Client: My target is the protein component of ribonuclease P from Gammaproteobacteria, and I have a 64-residue minibinder for it.

Target: MERPVPGQGYGFPRSHRLASPVEFRFVFEDACRSSDSWLTVLARPNSLAHPRLGLALSRKQIRKAVDRNRIKRLVRESFRLRQAQLGTIDYVVMARTPATSVNSAVLLRALEKHWLILTRRCSGSSSP

Starting binder: DEEEFDFLLDFAVEFYKIAKKKKGKMADYFLNFLMGNDDEMSEEELEEFEEFLKEIKKELKKKQ

Folding the sequences together gives this model.
């Protein structure tokens, strides 16, 4: 069977999204945080077989829809391409106003750094 | 106002926990705000939420 239906096994399906208040609440109740001048990313291990992504872009912080949509596209694309390495972790990505004026390549590198930090912090370190 | 929202991003988890404990509707307002649903909030609700942010900011600074 070829892939007759796009958006199927490696798109951004609803199962990989945090979209409801209940799903966001789960992360906000107990999350690791990684922050810089542009982005704040929260992460919490889930009980699923895959990561999930939620986007929380305040209209007060990022007034223009075009700016919010640009950031959403960049984050979703990075998540999609990395999901095999993101673990079974729920992520919430928030953005500050300066993210609207930063170069896309810089923003993507910052996001990649956050993925790496949080994946390592949340997935493997039930230490000692 | 912008200062309060920057603070909220830095302390989002801590803020959510306090809001949920003190007054659950503020936790709901917080999530609506972050999810971009804040235009369904009245001017009065936004003012109430902003005053609550100021209150919690004071509490978080004291607990440092």
């Amino acid at each position: 069977m070829e892939r007759p239906v796009p958006g199927q096994g490696y798109g951004f399906p609803r199962s990989h999204r945090l979209a409801s208040p209940v799903e966001f609440r789960f992360v906000f109740e107990d999350a690791c945080r990684s922050s810089d001048s542009w982005l704040t990313v929260l992460a919490r291990p889930n009980s699923l077989a895959h990561p999930r992504l939620g986007l929380a872009l305040s209209r007060k912080q990022i007034r223009k829809a075009v700016d919010r949509n640009r950031i959403k596209r960049l984050v979703r694309e990075s998540f999609r391409l990395r999901q095999a390495q993101l673990g079974t972790i729920d992520y919430v990505v928030m953005a500050r106003t300066p993210a609207t004026s930063v170069n896309s390549a810089v923003l993507l590198r910052a996001l990649e750094k956050h993925w790496l930090i949080l994946t390592r912090r949340c997935s493997g370190s039930s230490s000692p | 106002d912008e200062e309060e929202f920057d603070f909220l991003l830095d302390f989002a988890v801590e803020f959510y926990k306090i809001a949920k404990k003190k007054k659950g509707k503020m936790a709901d307002y917080f999530l609506n705000f972050l999810m971009g649903n804040d235009d369904e909030m009245s001017e009065e609700e936004l003012e109430e939420f902003e005053e609550f942010l100021k209150e919690i900011k004071k509490e978080l600074k004291k607990k440092q």

What is the site like?

Consultant: It combines a target helix bearing Phe24, Arg25, Phe28 and Glu29, strands bearing Arg33, Thr40, Leu42 and Met94, and loops bearing Arg59, Lys60, Gln61 and Arg96. Hydrophobic patches thus lie among mostly positive charges. All structures and binding effects here are computed, not measured.

Client: What does p.Phe5Trp do in the binder's helix 1?

Consultant: It is predicted to be neutral. Tryptophan rests against the target's Lys60 and Gln61 just as phenylalanine does, so the larger ring seems to add little. The starting design stays.

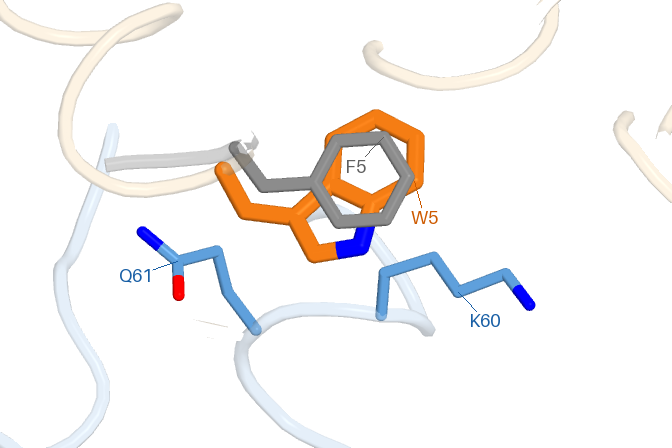
The p.Phe5Trp substitution beside Lys60 and Gln61, with the old side chain gray, the new orange and target residues blue. Only one of the repeated predictions is pictured each time, with dashes for its possible hydrogen bonds; a bond that most other predictions lack is treated as absent in the text.

Client: And p.Leu9Phe/p.Ala12Asp/p.Leu34Ile, across helices 1 to 3?

Consultant: Predicted affinity falls sharply. The original residues all touch the target's Met94, and Ala12 and Leu34 also meet its Phe28. Burying aspartate there could be costly, but this candidate has no reliable modelled pose, and the substitutions cannot be judged separately.

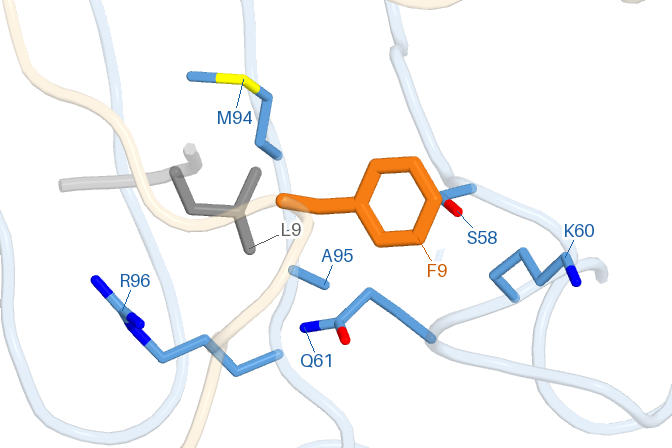
The p.Leu9Phe substitution, overlaid on the earlier pose, near Gln61, Met94 and Arg96.

Client: What about p.Ala12Pro, at the start of helix 2?

Consultant: It ranks higher and becomes the running best. Proline keeps alanine's contacts with the target's Phe28 and Met94 and adds Arg33 and Leu42, while the binder's Leu9 gains backbone hydrogen bonds to Thr40 and Arg96. Proline is often tolerated where a helix begins, and its ring probably fills this hydrophobic spot better.

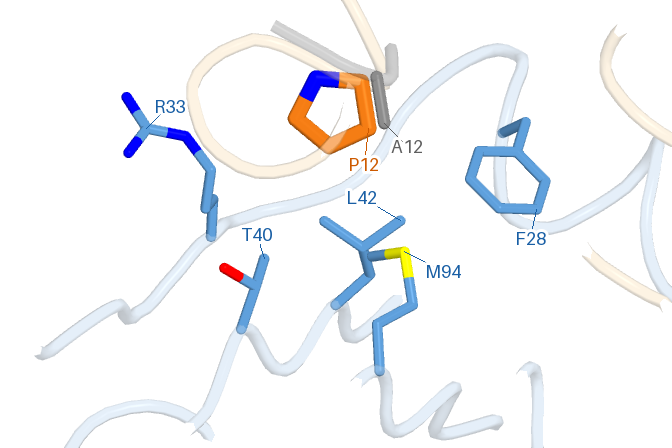
The p.Ala12Pro substitution among Phe28, Arg33, Thr40, Leu42 and Met94.

Client: How does p.Leu9Asn/p.Lys17Asn fare?

Consultant: Predicted affinity rises, and both carry forward. Asn9 adds hydrogen bonds to the target's Thr40 and Gln61 that leucine's side chain cannot make. In helix 2, Lys17 only grazes the target, whereas Asn17 bonds to its Glu29 backbone. Either could be responsible.

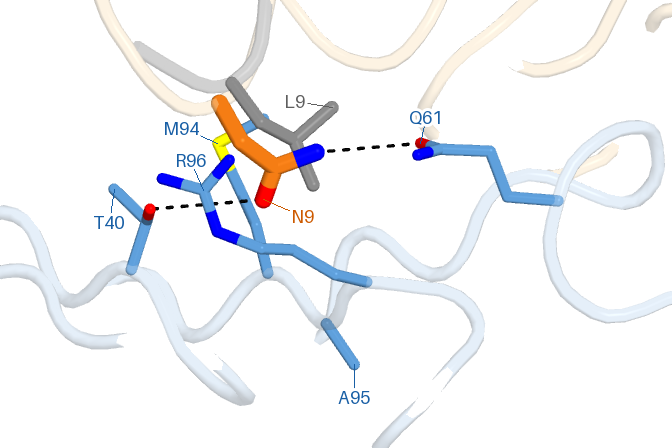
The p.Leu9Asn substitution near Thr40, Gln61, Met94 and Arg96.

Client: And p.Lys63Arg, in helix 4?

Consultant: The ranking is essentially unchanged, so the running best stands. The charge is conserved, and neither side chain makes lasting contact with the target.

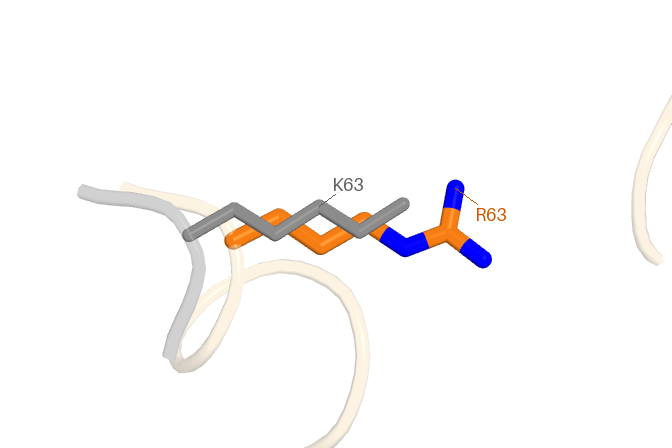
The p.Lys63Arg substitution, with no target residue close enough to draw.

Client: What happens with p.Phe5Trp/p.Asp10Lys?

Consultant: The pair is predicted to diminish binding and is dropped. Trp5 keeps the old contacts, but helix 1 trades Asp10's salt bridge with the target's Arg96 for a like charge beside it. The binder's Asn9 also loses some contact with Thr40. Repulsion is a plausible cause.

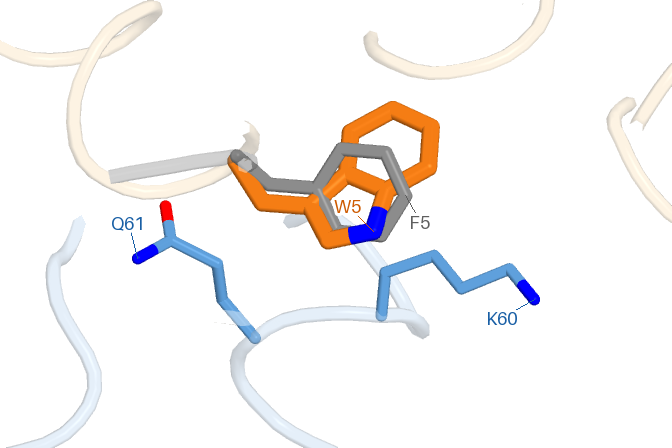
The p.Phe5Trp substitution beside Lys60 and Gln61.

Client: And p.Glu2His/p.Met35Tyr/p.Asp38Asn?

Consultant: This candidate ranks lower. His2 gains a hydrogen bond to the target's Lys60 backbone, and Asn38, in a binder loop, bonds to the Leu57 and Arg59 backbones. However, Tyr35 in helix 3 loses methionine's contact with the target's Ser20, and the binder's Asp6 loses its salt bridge to Arg96. Removing acids near a positive surface may also hurt.

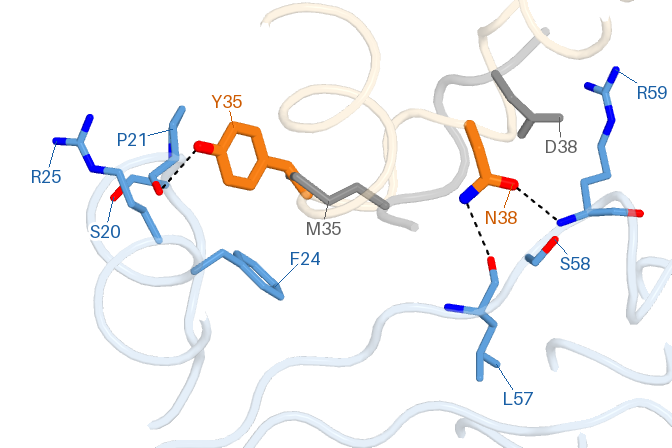
The p.Met35Tyr/p.Asp38Asn substitutions near Ser20, Pro21, Phe24, Leu57 and Arg59.

Client: What about p.Phe5Trp/p.Asp10Lys/p.Phe33Ile?

Consultant: It is predicted to boost binding and becomes the running best. Lys10 still faces the like charge of the target's Arg96. Since the first two substitutions together rank lower, the gain points to Ile33 in helix 3. Yet isoleucine merely brushes the target's Ser58 and Lys60, where phenylalanine lies snugly. Losing bulk may let the helix settle, as the binder's Leu34 now reaches Ala56, but the contacts offer no clear explanation.

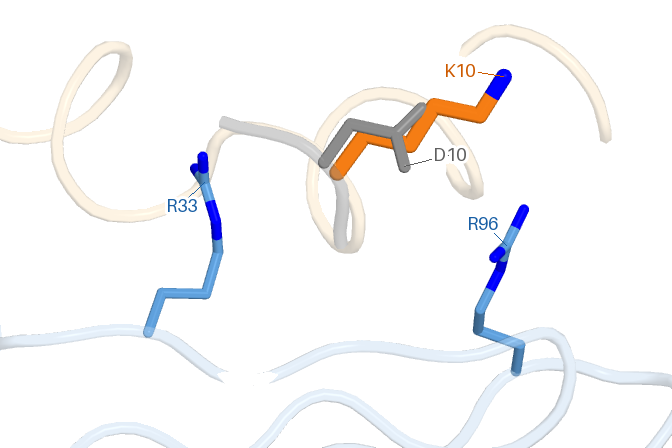
The p.Asp10Lys substitution near Arg33 and Arg96.

Client: And p.Asn9Val/p.Lys10Leu/p.Phe11Asn?

Consultant: Predicted affinity rises, making this the running best. Val9 gives up asparagine's hydrogen bond to the target's Gln61 but nestles against Gln61 and Met94. Leu10 removes the repulsion and lies along Arg96, whose hydrocarbon stem suits a nonpolar neighbor. Loop position 11 hardly meets the target either way. The binder's Glu50 also gains a salt bridge to Lys60.

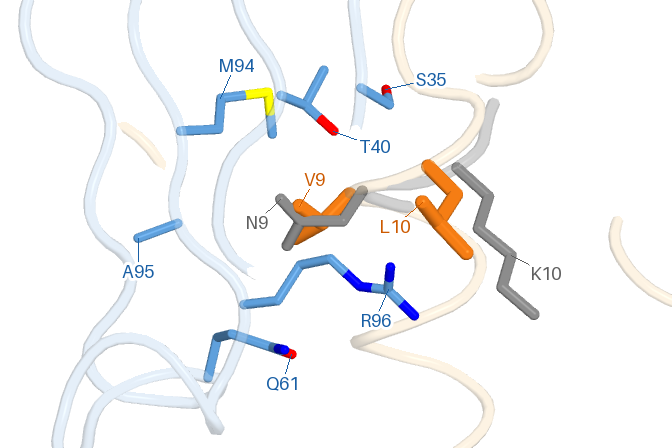
The p.Asn9Val/p.Lys10Leu substitutions near Thr40, Gln61, Met94 and Arg96.

Client: What does p.Val9Asn/p.Leu10Lys do?

Consultant: That reversal is predicted to be deleterious. Asn9 adds hydrogen bonds to the target's Thr40, Gln61 and Ala95, but Lys10 restores the like charge by Arg96, and the binder's Asp6 lets go of Gln61. Asn11 remains, so it alone does not sustain the earlier gain.

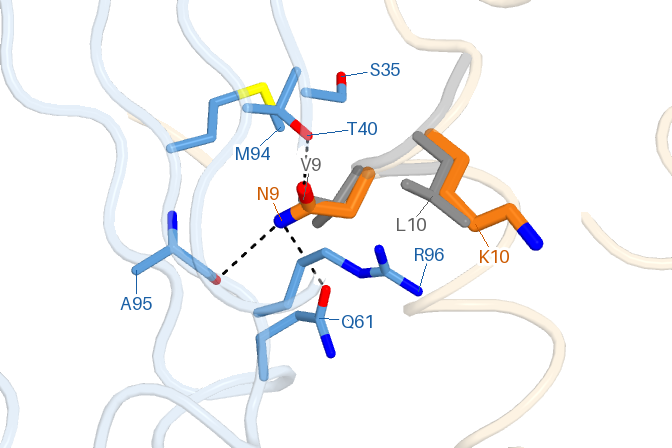
The p.Val9Asn/p.Leu10Lys substitutions near Thr40, Gln61, Ala95 and Arg96.

Client: And p.Val13Ile/p.Tyr16Ala/p.Glu50Asp?

Consultant: It ranks far lower. In helix 2, Ile13 keeps the target's Leu42 and adds Ala31, but Ala16 retains only Phe28 from tyrosine's spread across Arg25, Phe28 and Glu29. In helix 4, the shorter Asp50 loses the salt bridge to Lys60. The binder's Asn17 also releases Glu29. These losses probably outweigh the gain, though their shares are unknown.

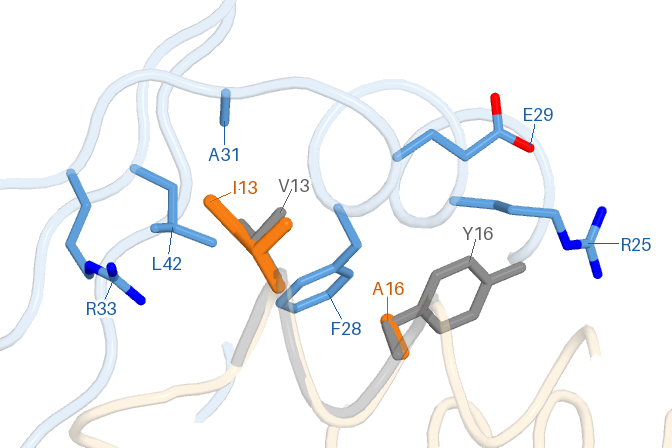
The p.Val13Ile/p.Tyr16Ala substitutions near Arg25, Phe28, Glu29, Ala31 and Leu42.

Client: What about p.Leu10Lys alone?

Consultant: Predicted affinity falls. Lysine keeps leucine's backbone hydrogen bond to the target's Arg33 and still lies along Arg96, but brings a positive charge beside it. This isolates leucine's advantage over lysine and supports the repulsion reading.

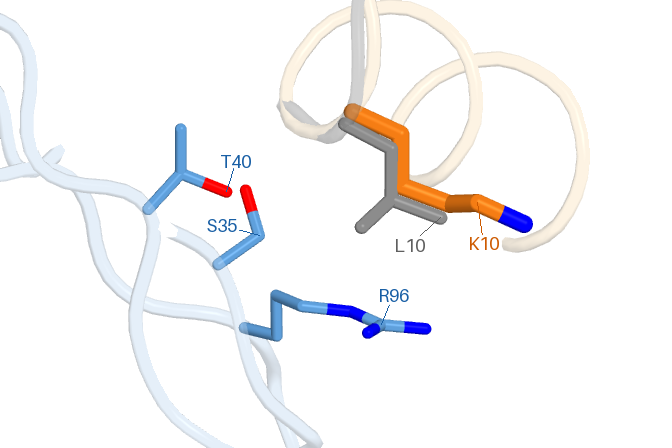
The p.Leu10Lys substitution near Ser35, Thr40 and Arg96.

Client: And p.Val9Tyr/p.Leu31Val/p.Leu34His?

Consultant: The set is predicted to diminish binding. Tyr9 reaches the target's Asp36 and Leu39 backbones but leaves Gln61 and Met94. In helix 3, Val31 loses the target's Phe24 and Arg25 while gaining Pro21, and the more polar His34 loses Phe28. Poorer hydrophobic cover may outweigh the new hydrogen bonds.

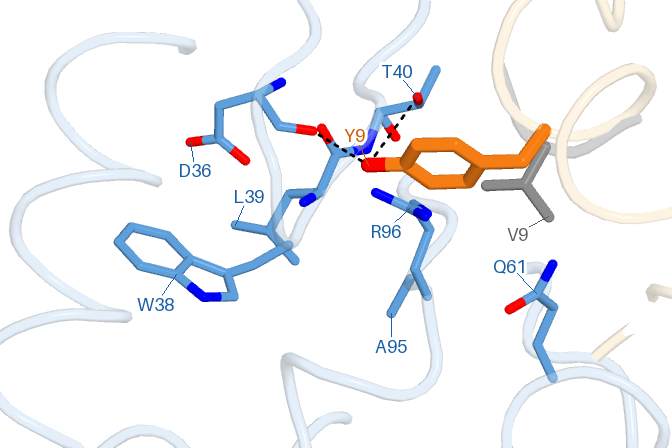
The p.Val9Tyr substitution near Asp36, Leu39, Thr40 and Arg96.

Client: How does p.Val9Ile/p.Leu10Glu fare?

Consultant: It ranks below the running best. Ile9 keeps valine's contacts, and Glu10 forms a salt bridge with the target's Arg96. However, the binder's Asp6 loses its own bridge to Arg96, and its Leu34 leaves Met94. The acids may compete for one partner, or isoleucine may shift the fit.

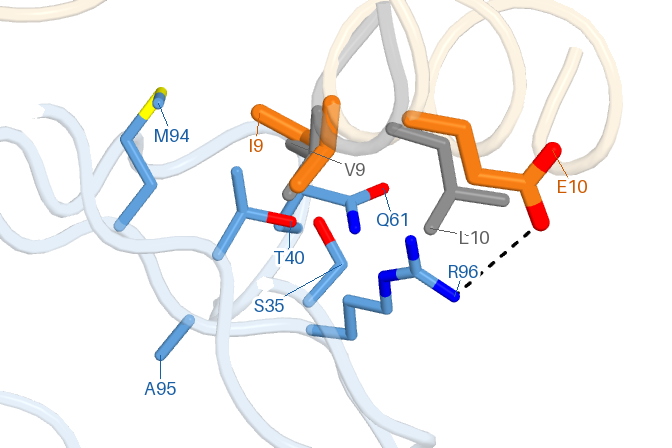
The p.Val9Ile/p.Leu10Glu substitutions near Thr40, Gln61, Met94 and Arg96.

Client: And p.Leu31Phe?

Consultant: This substitution is predicted to be deleterious. Phenylalanine meets the target's Phe24, Arg25 and Phe28 as leucine does, but the binder's Asn17 loses Glu29. The bulkier ring may displace the neighboring helix.

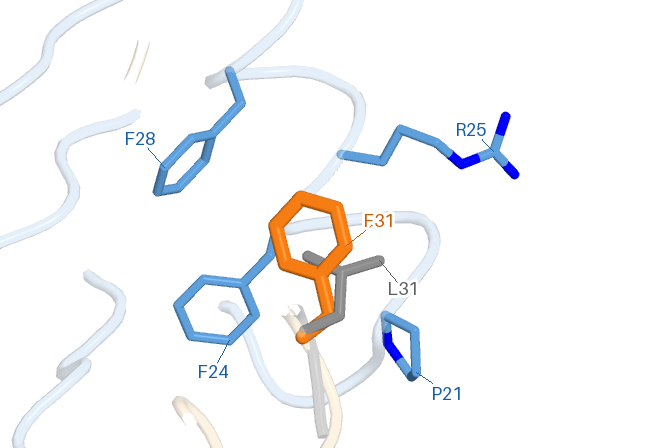
The p.Leu31Phe substitution beside Phe24, Arg25 and Phe28.

Client: What about p.Asn17Tyr/p.Ile33Val/p.Glu50Met?

Consultant: Predicted affinity falls steeply. Tyr17 loses asparagine's hydrogen bond to the target's Glu29 backbone, and uncharged Met50 cannot form the Lys60 salt bridge. Val33 stays as peripheral as isoleucine, so the lost polar anchors are the likelier causes.

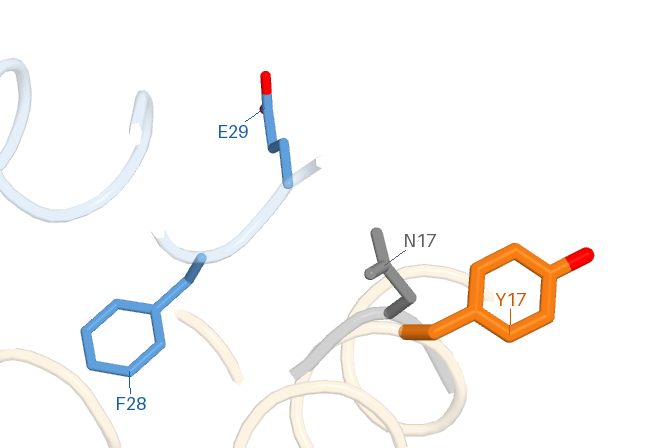
The p.Asn17Tyr substitution near Phe28 and Glu29.

Client: Which design is best overall?

Consultant: The one carrying p.Phe5Trp/p.Leu9Val/p.Asp10Leu/p.Phe11Asn/p.Ala12Pro/p.Lys17Asn/p.Phe33Ile. It ranks far above the start, and its interface is predicted with confidence.

Final binder: DEEEWDFLVLNPVEFYNIAKKKKGKMADYFLNILMGNDDEMSEEELEEFEEFLKEIKKELKKKQ

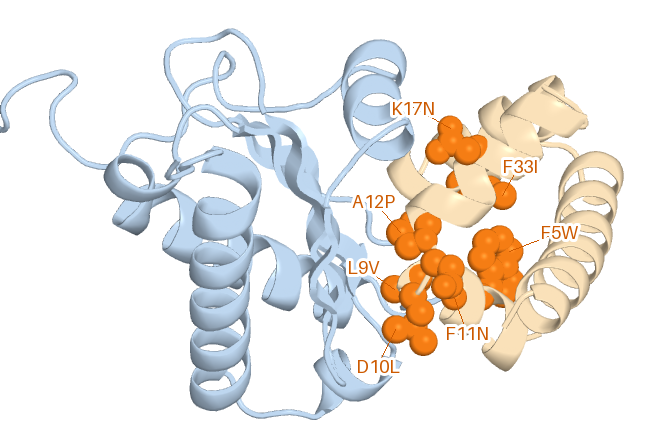
The final complex, with the target pale blue, the binder pale orange and side chains that differ from the start as orange spheres.

Client: So what does this target want from a binder?

Consultant: The predictions favor a close hydrophobic fit over the target's Phe24, Phe28, Leu42 and Met94, supplied by the binder's Val9, Pro12, Val13, Tyr16, Leu31, Leu34 and Met35. They prefer leucine to lysine at binder position 10 and, by indirect comparison, isoleucine to phenylalanine at 33.

Around that core, they favor keeping the binder's Asn17 against the target's Glu29 backbone, and acids facing the target's positive charges: Asp6 to Arg96, Glu14 to Arg33, Asp38 and Asp39 to Arg59, and Glu50 to Lys60. Many of these positions are varied only in combination, or not at all.

They argue against lysine beside Arg96 and phenylalanine at binder position 31 and, less certainly, against shrinking Tyr16, shortening or neutralizing Glu50, or trading hydrophobic cover for extra hydrogen bonds.